A tyrosine on one helix of UspA, a bacterial universal stress protein, offers a partner both a flat aromatic ring and a hydroxyl group. Nearby runs a target strand whose backbone is available for pairing. This site is approached here by a 69-residue minibinder. Nothing is measured in the laboratory: every structure and every effect on binding is a computed prediction.

Target sequence: MGKVTINNILVPVDFSDPGVKALTYAAQMASLFDATVLMAYVIEPVPMPAEISMAAVYDPDIEDRALERLAMIGETHFTDCHRETPIILRGHAGTELVKCAQTQASDLIVLGTHGYTGLKHLLLGSTAEYVVRSAPCPVLTIRHDA

Starting binder: RRYRVDLEDDPEAGLLYVEIRDLDTGDADTFPLPFNGADIESLFLRDDDGDVYAVPLDADDFTFVFPLR

Co-folded model of the target and the binder:
Amino acid sequence: MGKVTINNILVPVDFSDPGVKALTYAAQMASLFDATVLMAYVIEPVPMPAEISMAAVYDPDIEDRALERLAMIGETHFTDCHRETPIILRGHAGTELVKCAQTQASDLIVLGTHGYTGLKHLLLGSTAEYVVRSAPCPVLTIRHDA
Amino acid sequence: RRYRVDLEDDPEAGLLYVEIRDLDTGDADTFPLPFNGADIESLFLRDDDGDVYAVPLDADDFTFVFPLR
């Protein structure tokens, strides 16, 4: 009978509407399994010519703002859940999330399927596809309302 | 390996049960999910052989799943 044990749930956050539904399901899963939630936000490099450097000027403000929003999300969605301090990652979203799941010993990843700024369908497909094929643990995808 | 997936809802408990049966051994695992079939898309699992399977959660009855390619 049920060999599935979930102690650590990784929840990638992109602050979109599908991401909010994924947060709701992650909280329900955490309650069901008495699991600990770890939120992660990935800052991806801007795909533009290197002669325009924007990363160094905005890094502290971007990270601080992301951490503040993640803290608010934790208070809103995971009030009654065990949770770890959210983590900020930098790089290719799929790669960093899979590496995070490995290093944090995640037992489940909960993903929203329609959530990246500006180019929603393009980036969401490649990140989700990479994670579902490469993750060291089960991945639950949450559909955006049609 | 091949698996048969059966979905059974339990509205009173607010759960959707996903039973995954290994067709070679007959062993089965049950994965309980909080109910909201309209929003849940898929559960992706890796078996002991390292193969990844996509388990559709909007099927009406049951389905057979094969390694993701």

The tyrosine is the target's Y25. The binder's third strand, around residues 31 to 34, lies against it and the target's M29, L32 and F33. After a loop, the binder's fourth strand, residues 41 to 46, pairs with the target's V139 and T141. Each design alters the template, the best binder so far, and is compared with it.

If we introduce I40P into the starting binder's loop, the prediction is tighter binding. Isoleucine touches only the target's Y25, whereas proline also reaches L140. The binder's D39 gains contact with target I142, although N36 leaves the tyrosine and A38 and D39 lose backbone hydrogen bonds to target R143. Proline restricts the backbone, and a loop held against two hydrophobic side chains may be worth more than those bonds. This design becomes the template.

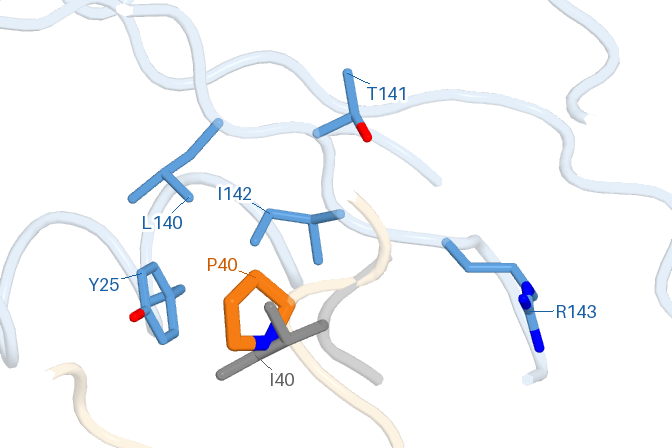
I40P near target Y25, L140 and R143, with the old side chain gray, the new one orange and target residues blue. Throughout, dashed lines are the polar contacts of just the one model drawn; the discussion ignores those that don't recur across predictions.

Swapping in L15G and L43F is expected to leave the binder much weaker. In the template, L15 on the second strand rests against target L32, and L43 on the fourth against target L140. The variant has no reliable modelled pose. Glycine removes a hydrophobic side chain and phenylalanine adds rigid bulk; either could be responsible, and both are dropped.

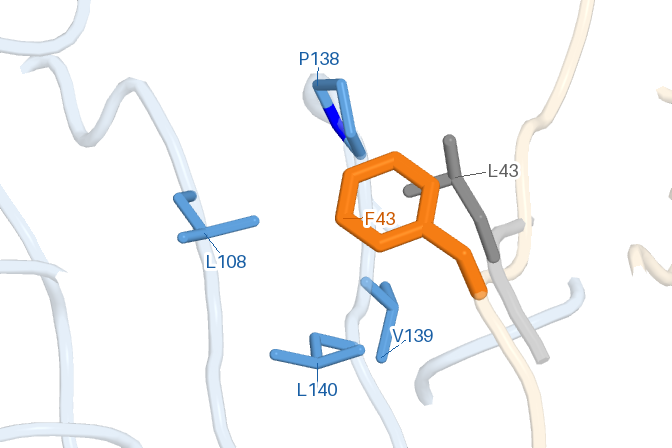
L43F with target L108, P138, V139 and L140.

With P34I, the binder may well bind far less avidly, according to the prediction. The third-strand proline nestles among the target's Y25, Q28, M29 and L32, and its backbone accepts a hydrogen bond from Y25. Isoleucine yields no dependable pose, which suggests that hydrophobicity alone cannot replace the compact ring. The template keeps P34.

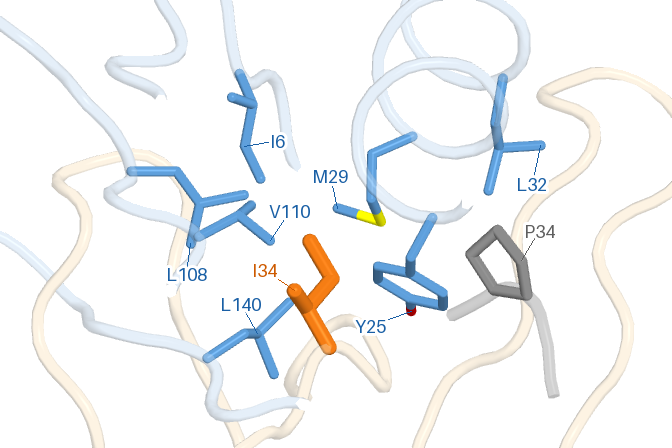
P34I laid onto the template's pose, near target Y25, M29 and L32.

With D29E, predicted binding holds steady. The third-strand aspartate touches the target's M1, while the longer glutamate merely brushes G2, K3 and V4. The charge is preserved, and this end of the target seems indifferent to the extra length. The template is unchanged.

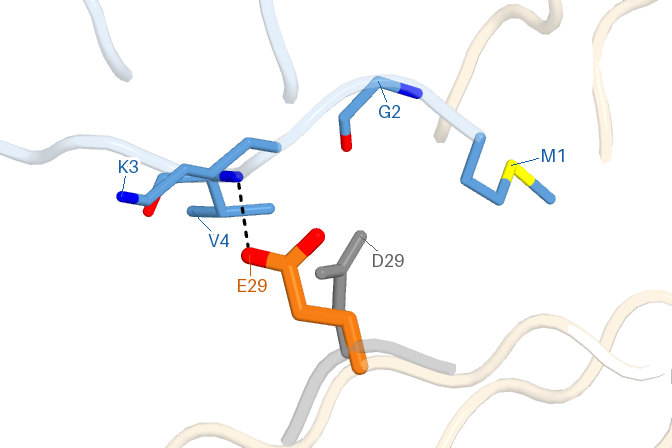
D29E beside target M1, G2, K3 and V4.

For S42W, the affinity forecast is flat. Serine, on the fourth strand, hydrogen-bonds to target T141 through its backbone, and tryptophan keeps those bonds while reaching target L122. The binder's Y3 and Y53 also pick up target M1. The added contacts bring no evident benefit, so the position probably matters mainly for its backbone. Serine stays.

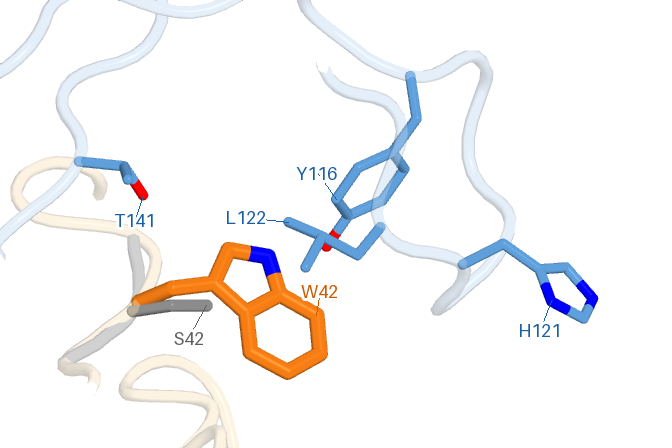
S42W with target Y116, H121, L122 and T141.

If we introduce P34L, we can expect much looser binding. The proline's fit against target Y25, Q28, M29 and L32 gives way to an uncertain placement of the binder. Leucine branches farther from the backbone than isoleucine, yet fares similarly, so the branch point is unlikely to be the issue. It is set aside.

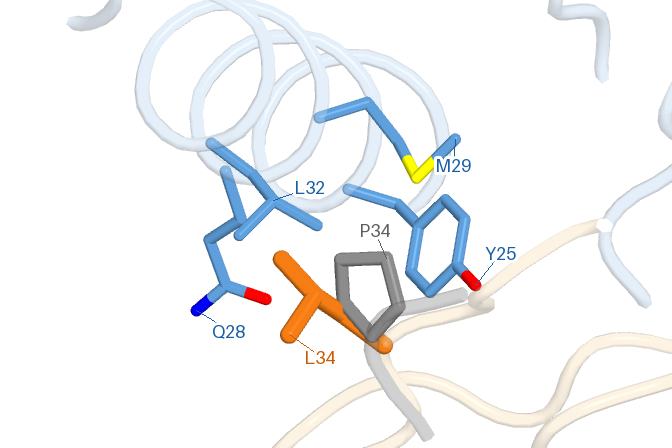
P34L among target Y25, Q28, M29 and L32.

Swapping in P34W leaves a far weaker binder in the prediction. An indole could in principle stack on target Y25, but no convincing complex emerges. The space that proline fills against the helix may be too shallow for it, and the backbone also loses its constraint. The template stands.

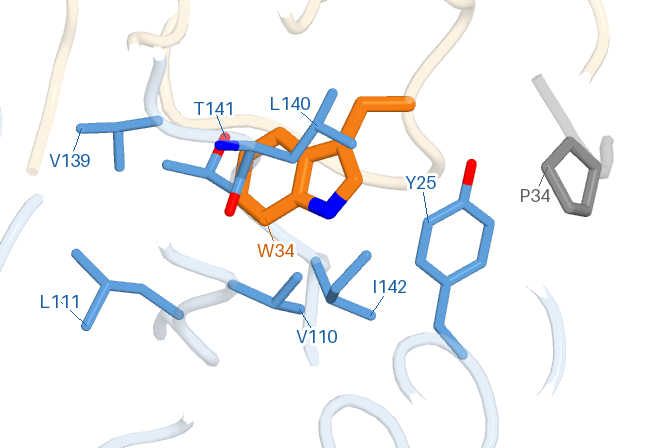
P34W laid onto the template's pose, near target Y25, V110 and L140.

With L33P and L45I, the binder is expected to hold the target far less avidly. In the template, L33 spans target M29 and L140, and L45 covers target P138; the variant cannot be placed with confidence. Proline removes a backbone hydrogen-bond donor from a strand and looks the harsher change, but the two effects are not separated. Neither is kept.

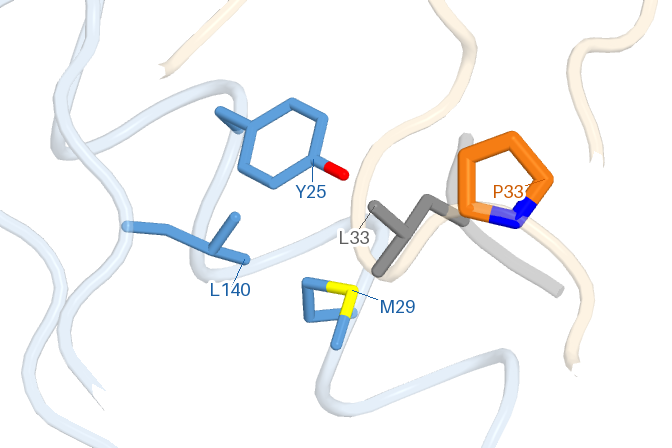
L33P laid onto the template's pose, near target Y25, M29 and L140.

With P40V, predicted binding weakens. Valine retains the loop's contacts with target Y25 and L140 and adds I142. The binder's D39 regains its backbone bond to target R143 and E41 bonds to target T113, but L33 loses target L140 and D39 loses I142. Since both valine and the original isoleucine trail proline, the ring's hold on the loop is a plausible advantage. Proline remains.

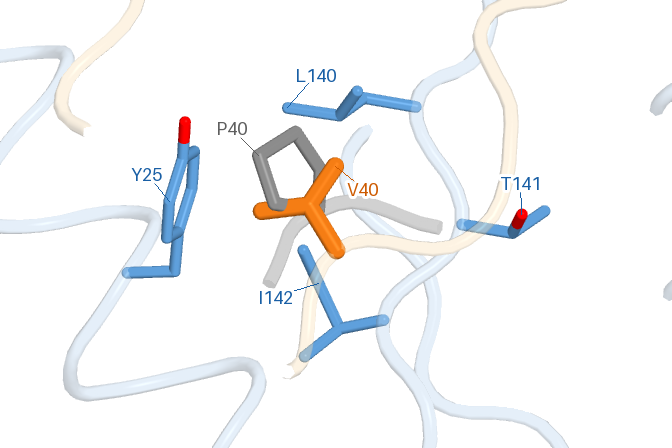
P40V with target Y25, L140, T141 and I142.

For L43G, computed affinity falls sharply. Leucine lies against target L140 in the middle of the paired strands, and with glycine no trustworthy pose is found. Removing the side chain probably both uncovers a hydrophobic surface and loosens the binder's strand. The template retains leucine.

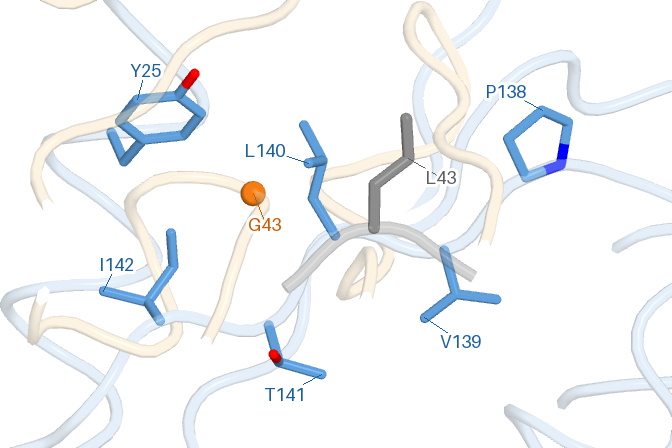
L43G laid onto the template's pose, near target P138, V139 and L140.

If we introduce P34F, the forecast is much looser binding. Phenylalanine is smaller than tryptophan, but it too gives no settled complex in place of proline's contacts with target Y25, Q28, M29 and L32. Aliphatic and aromatic replacements fare alike, pointing to proline's small size, its fixed backbone, or both. The substitution is discarded.

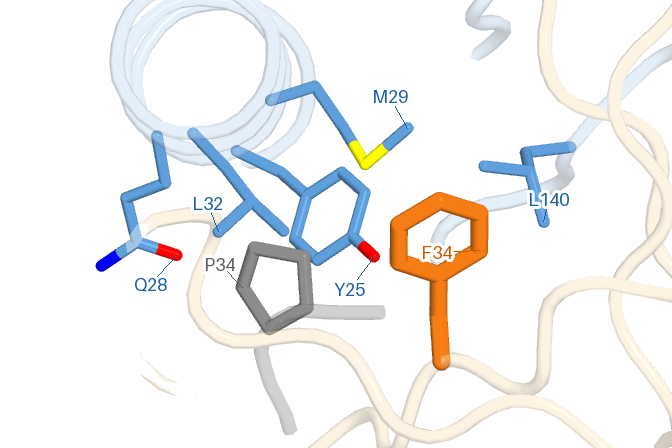
P34F laid onto the template's pose, near target Y25, Q28, M29 and L32.

Swapping in P40D is predicted to make the binder much weaker. Proline sits against target Y25 and L140, whereas the aspartate variant has no credible pose. Aspartate frees the loop and brings a carboxylate to a hydrophobic surface, which may explain why it costs more than valine. The template is unaltered.

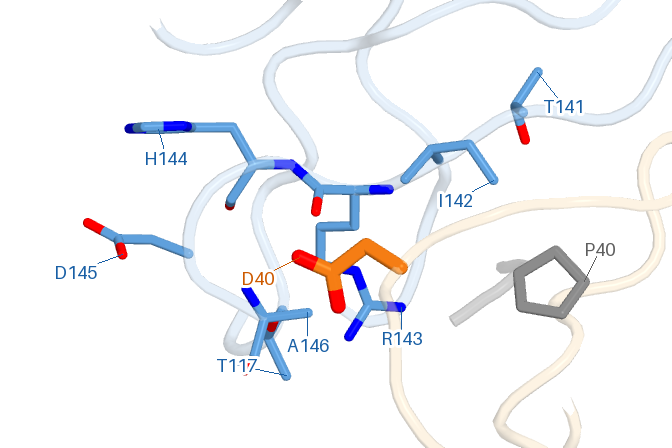
P40D laid onto the template's pose, near target T141, I142 and R143.

With D39T and R46W, the modelled binder binds far less avidly. In the loop, threonine gives up aspartate's salt bridge to target K21 and its contact with I142, gaining a backbone bond to R143. On the fourth strand, arginine's hydrogen bond to the backbone of target R133 is replaced by tryptophan's contacts with P136, C137 and P138 and a backbone bond to G2. The binder's P40 also loses target L140, and V52 loses target R133. New contacts, including some from the binder's E41 and F44, apparently do not compensate. Neither substitution can be singled out, and neither is adopted.

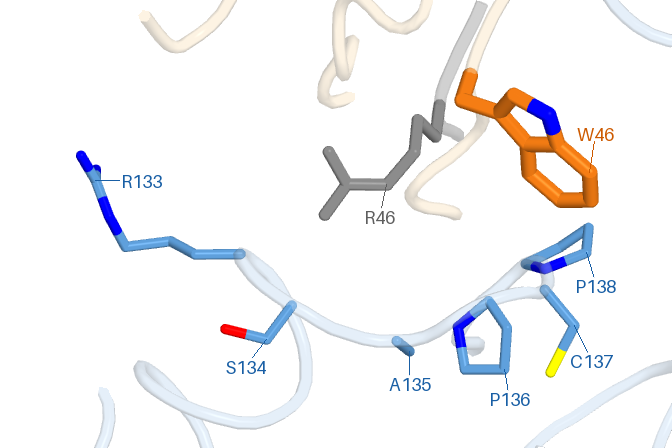
R46W near target R133, A135, P136, C137 and P138.

With D39Y, computed binding stays about level. Tyrosine forfeits the salt bridge to target K21 and only grazes I142, R143 and A146, while the binder's E41 gains a hydrogen bond to target T113. The salt bridge thus appears dispensable, as ion pairs exposed to water often are. The template keeps aspartate.

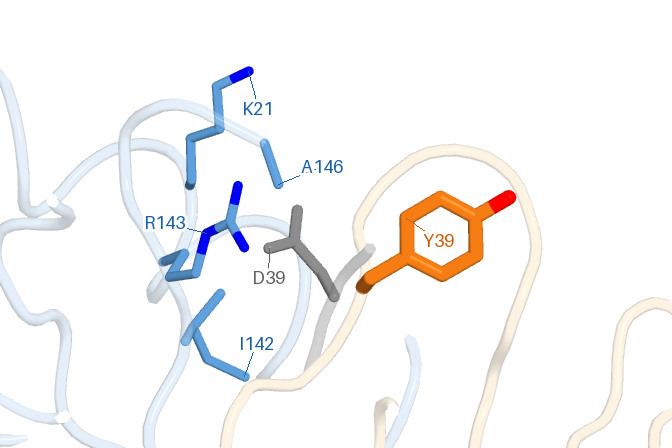
D39Y with target K21, I142, R143 and A146.

For L43V, the affinity estimate goes down. Valine still meets target L140, and the binder's Y3 and Y53 gain contacts with target M1, so lost partners do not explain the result. The shorter side chain may cover L140 less fully, consistent with the greater loss on changing to glycine. Leucine is retained.

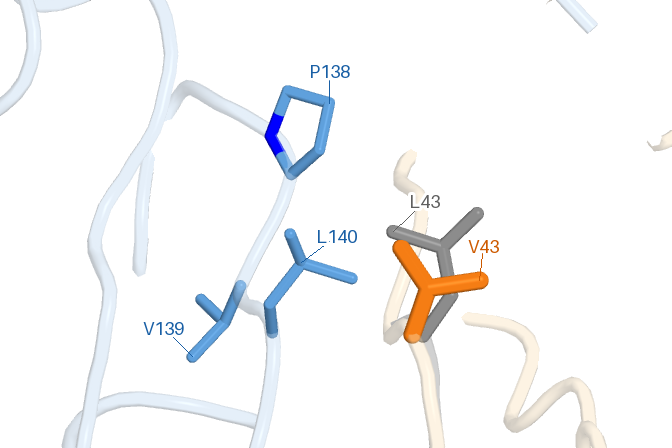
L43V beside target P138, V139 and L140.

If we introduce D39E and F44L, we see much looser binding in the prediction. In the template, D39 pairs with target K21, and F44 on the fourth strand lies against target L122, V132 and T141. The variant's position is unresolved. Because position 39 tolerates tyrosine, suspicion falls on the loss of the aromatic ring at 44, though F44L is not tested alone. Both are left behind.

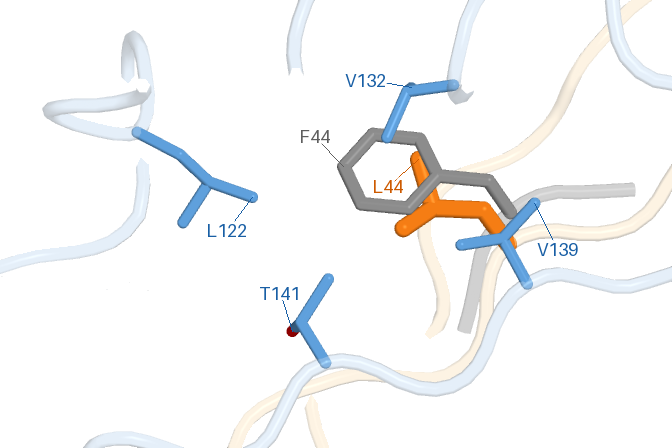
F44L with target L122, V132, V139 and T141.

Swapping in A38I is expected to make the binder stronger. The loop alanine has no lasting contact, but isoleucine reaches the target's K21, T24 and Y25, probably covering the nonpolar parts of these helix residues. The binder's E41 gains a hydrogen bond to target T141, while D39 loses both its salt bridge and its contact with target I142, again suggesting that these are expendable. This design becomes the template.

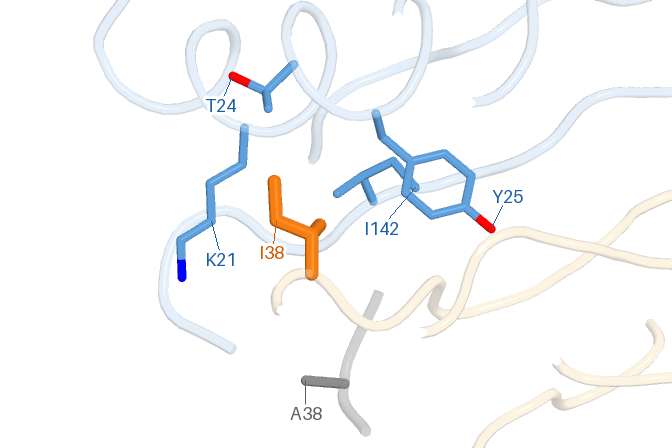
A38I, with the old binder laid onto the new pose, near target K21, T24 and Y25.

With F31W and F44W, the binder may well bind more avidly, as modelled. On the third strand, F31 touches only target V4 in the template, while W31 extends to I6, L108 and P138. W44 keeps phenylalanine's contacts with target V132, V139 and T141, adds L124, and forms a hydrogen bond to T141 that a phenyl ring cannot. The binder's A28 gains a backbone bond to target G2, and R69 loses one to target R133. The larger rings seem to fill their hydrophobic patches better, though the credit is shared. Both are carried forward.

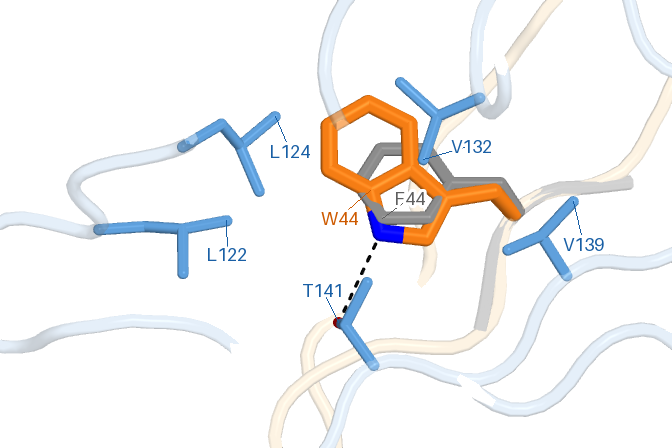
F44W with target L122, L124, V132, V139 and T141.

This design is the best overall. It combines F31W, A38I, I40P and F44W, has a confidently modelled interface, and is predicted to bind far better than the starting binder.

Final binder: RRYRVDLEDDPEAGLLYVEIRDLDTGDADTWPLPFNGIDPESLWLRDDDGDVYAVPLDADDFTFVFPLR

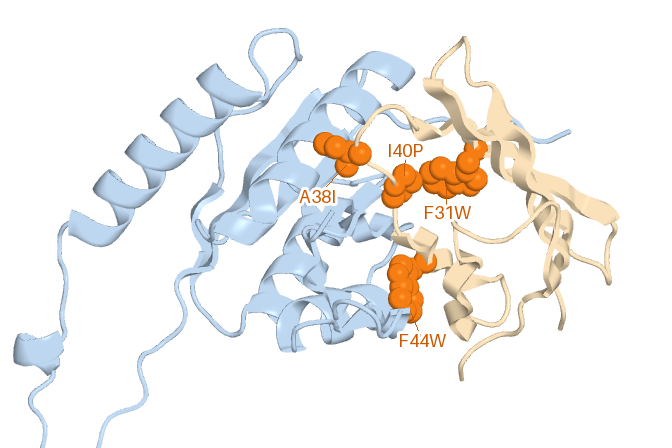
The final complex, with the target pale blue, the binder pale orange and the side chains that differ from the start as orange spheres.

The predictions favor a binder that pairs its strand with target V139 and T141, through positions 41, 42 and 44, and surrounds that pairing with well-fitted hydrophobic side chains. Around target Y25, they favor proline at binder positions 34 and 40 and isoleucine at 38. Target L140 is best served by leucine at 43, accompanied by L33. Tryptophans at 31 and 44, favored as a pair, cover the patches around target I6 and V132. Binder positions 29, 39 and 42 tolerate the single substitutions tried, and the salt bridge to target K21 need not be preserved.

The predictions argue against larger hydrophobic residues at 34, a shorter side chain at 43, and replacing proline at 40, especially with an acid. With less certainty, because these changes come in pairs, they also caution against glycine at 15, phenylalanine at 43, proline at 33, leucine at 44 and tryptophan at 46.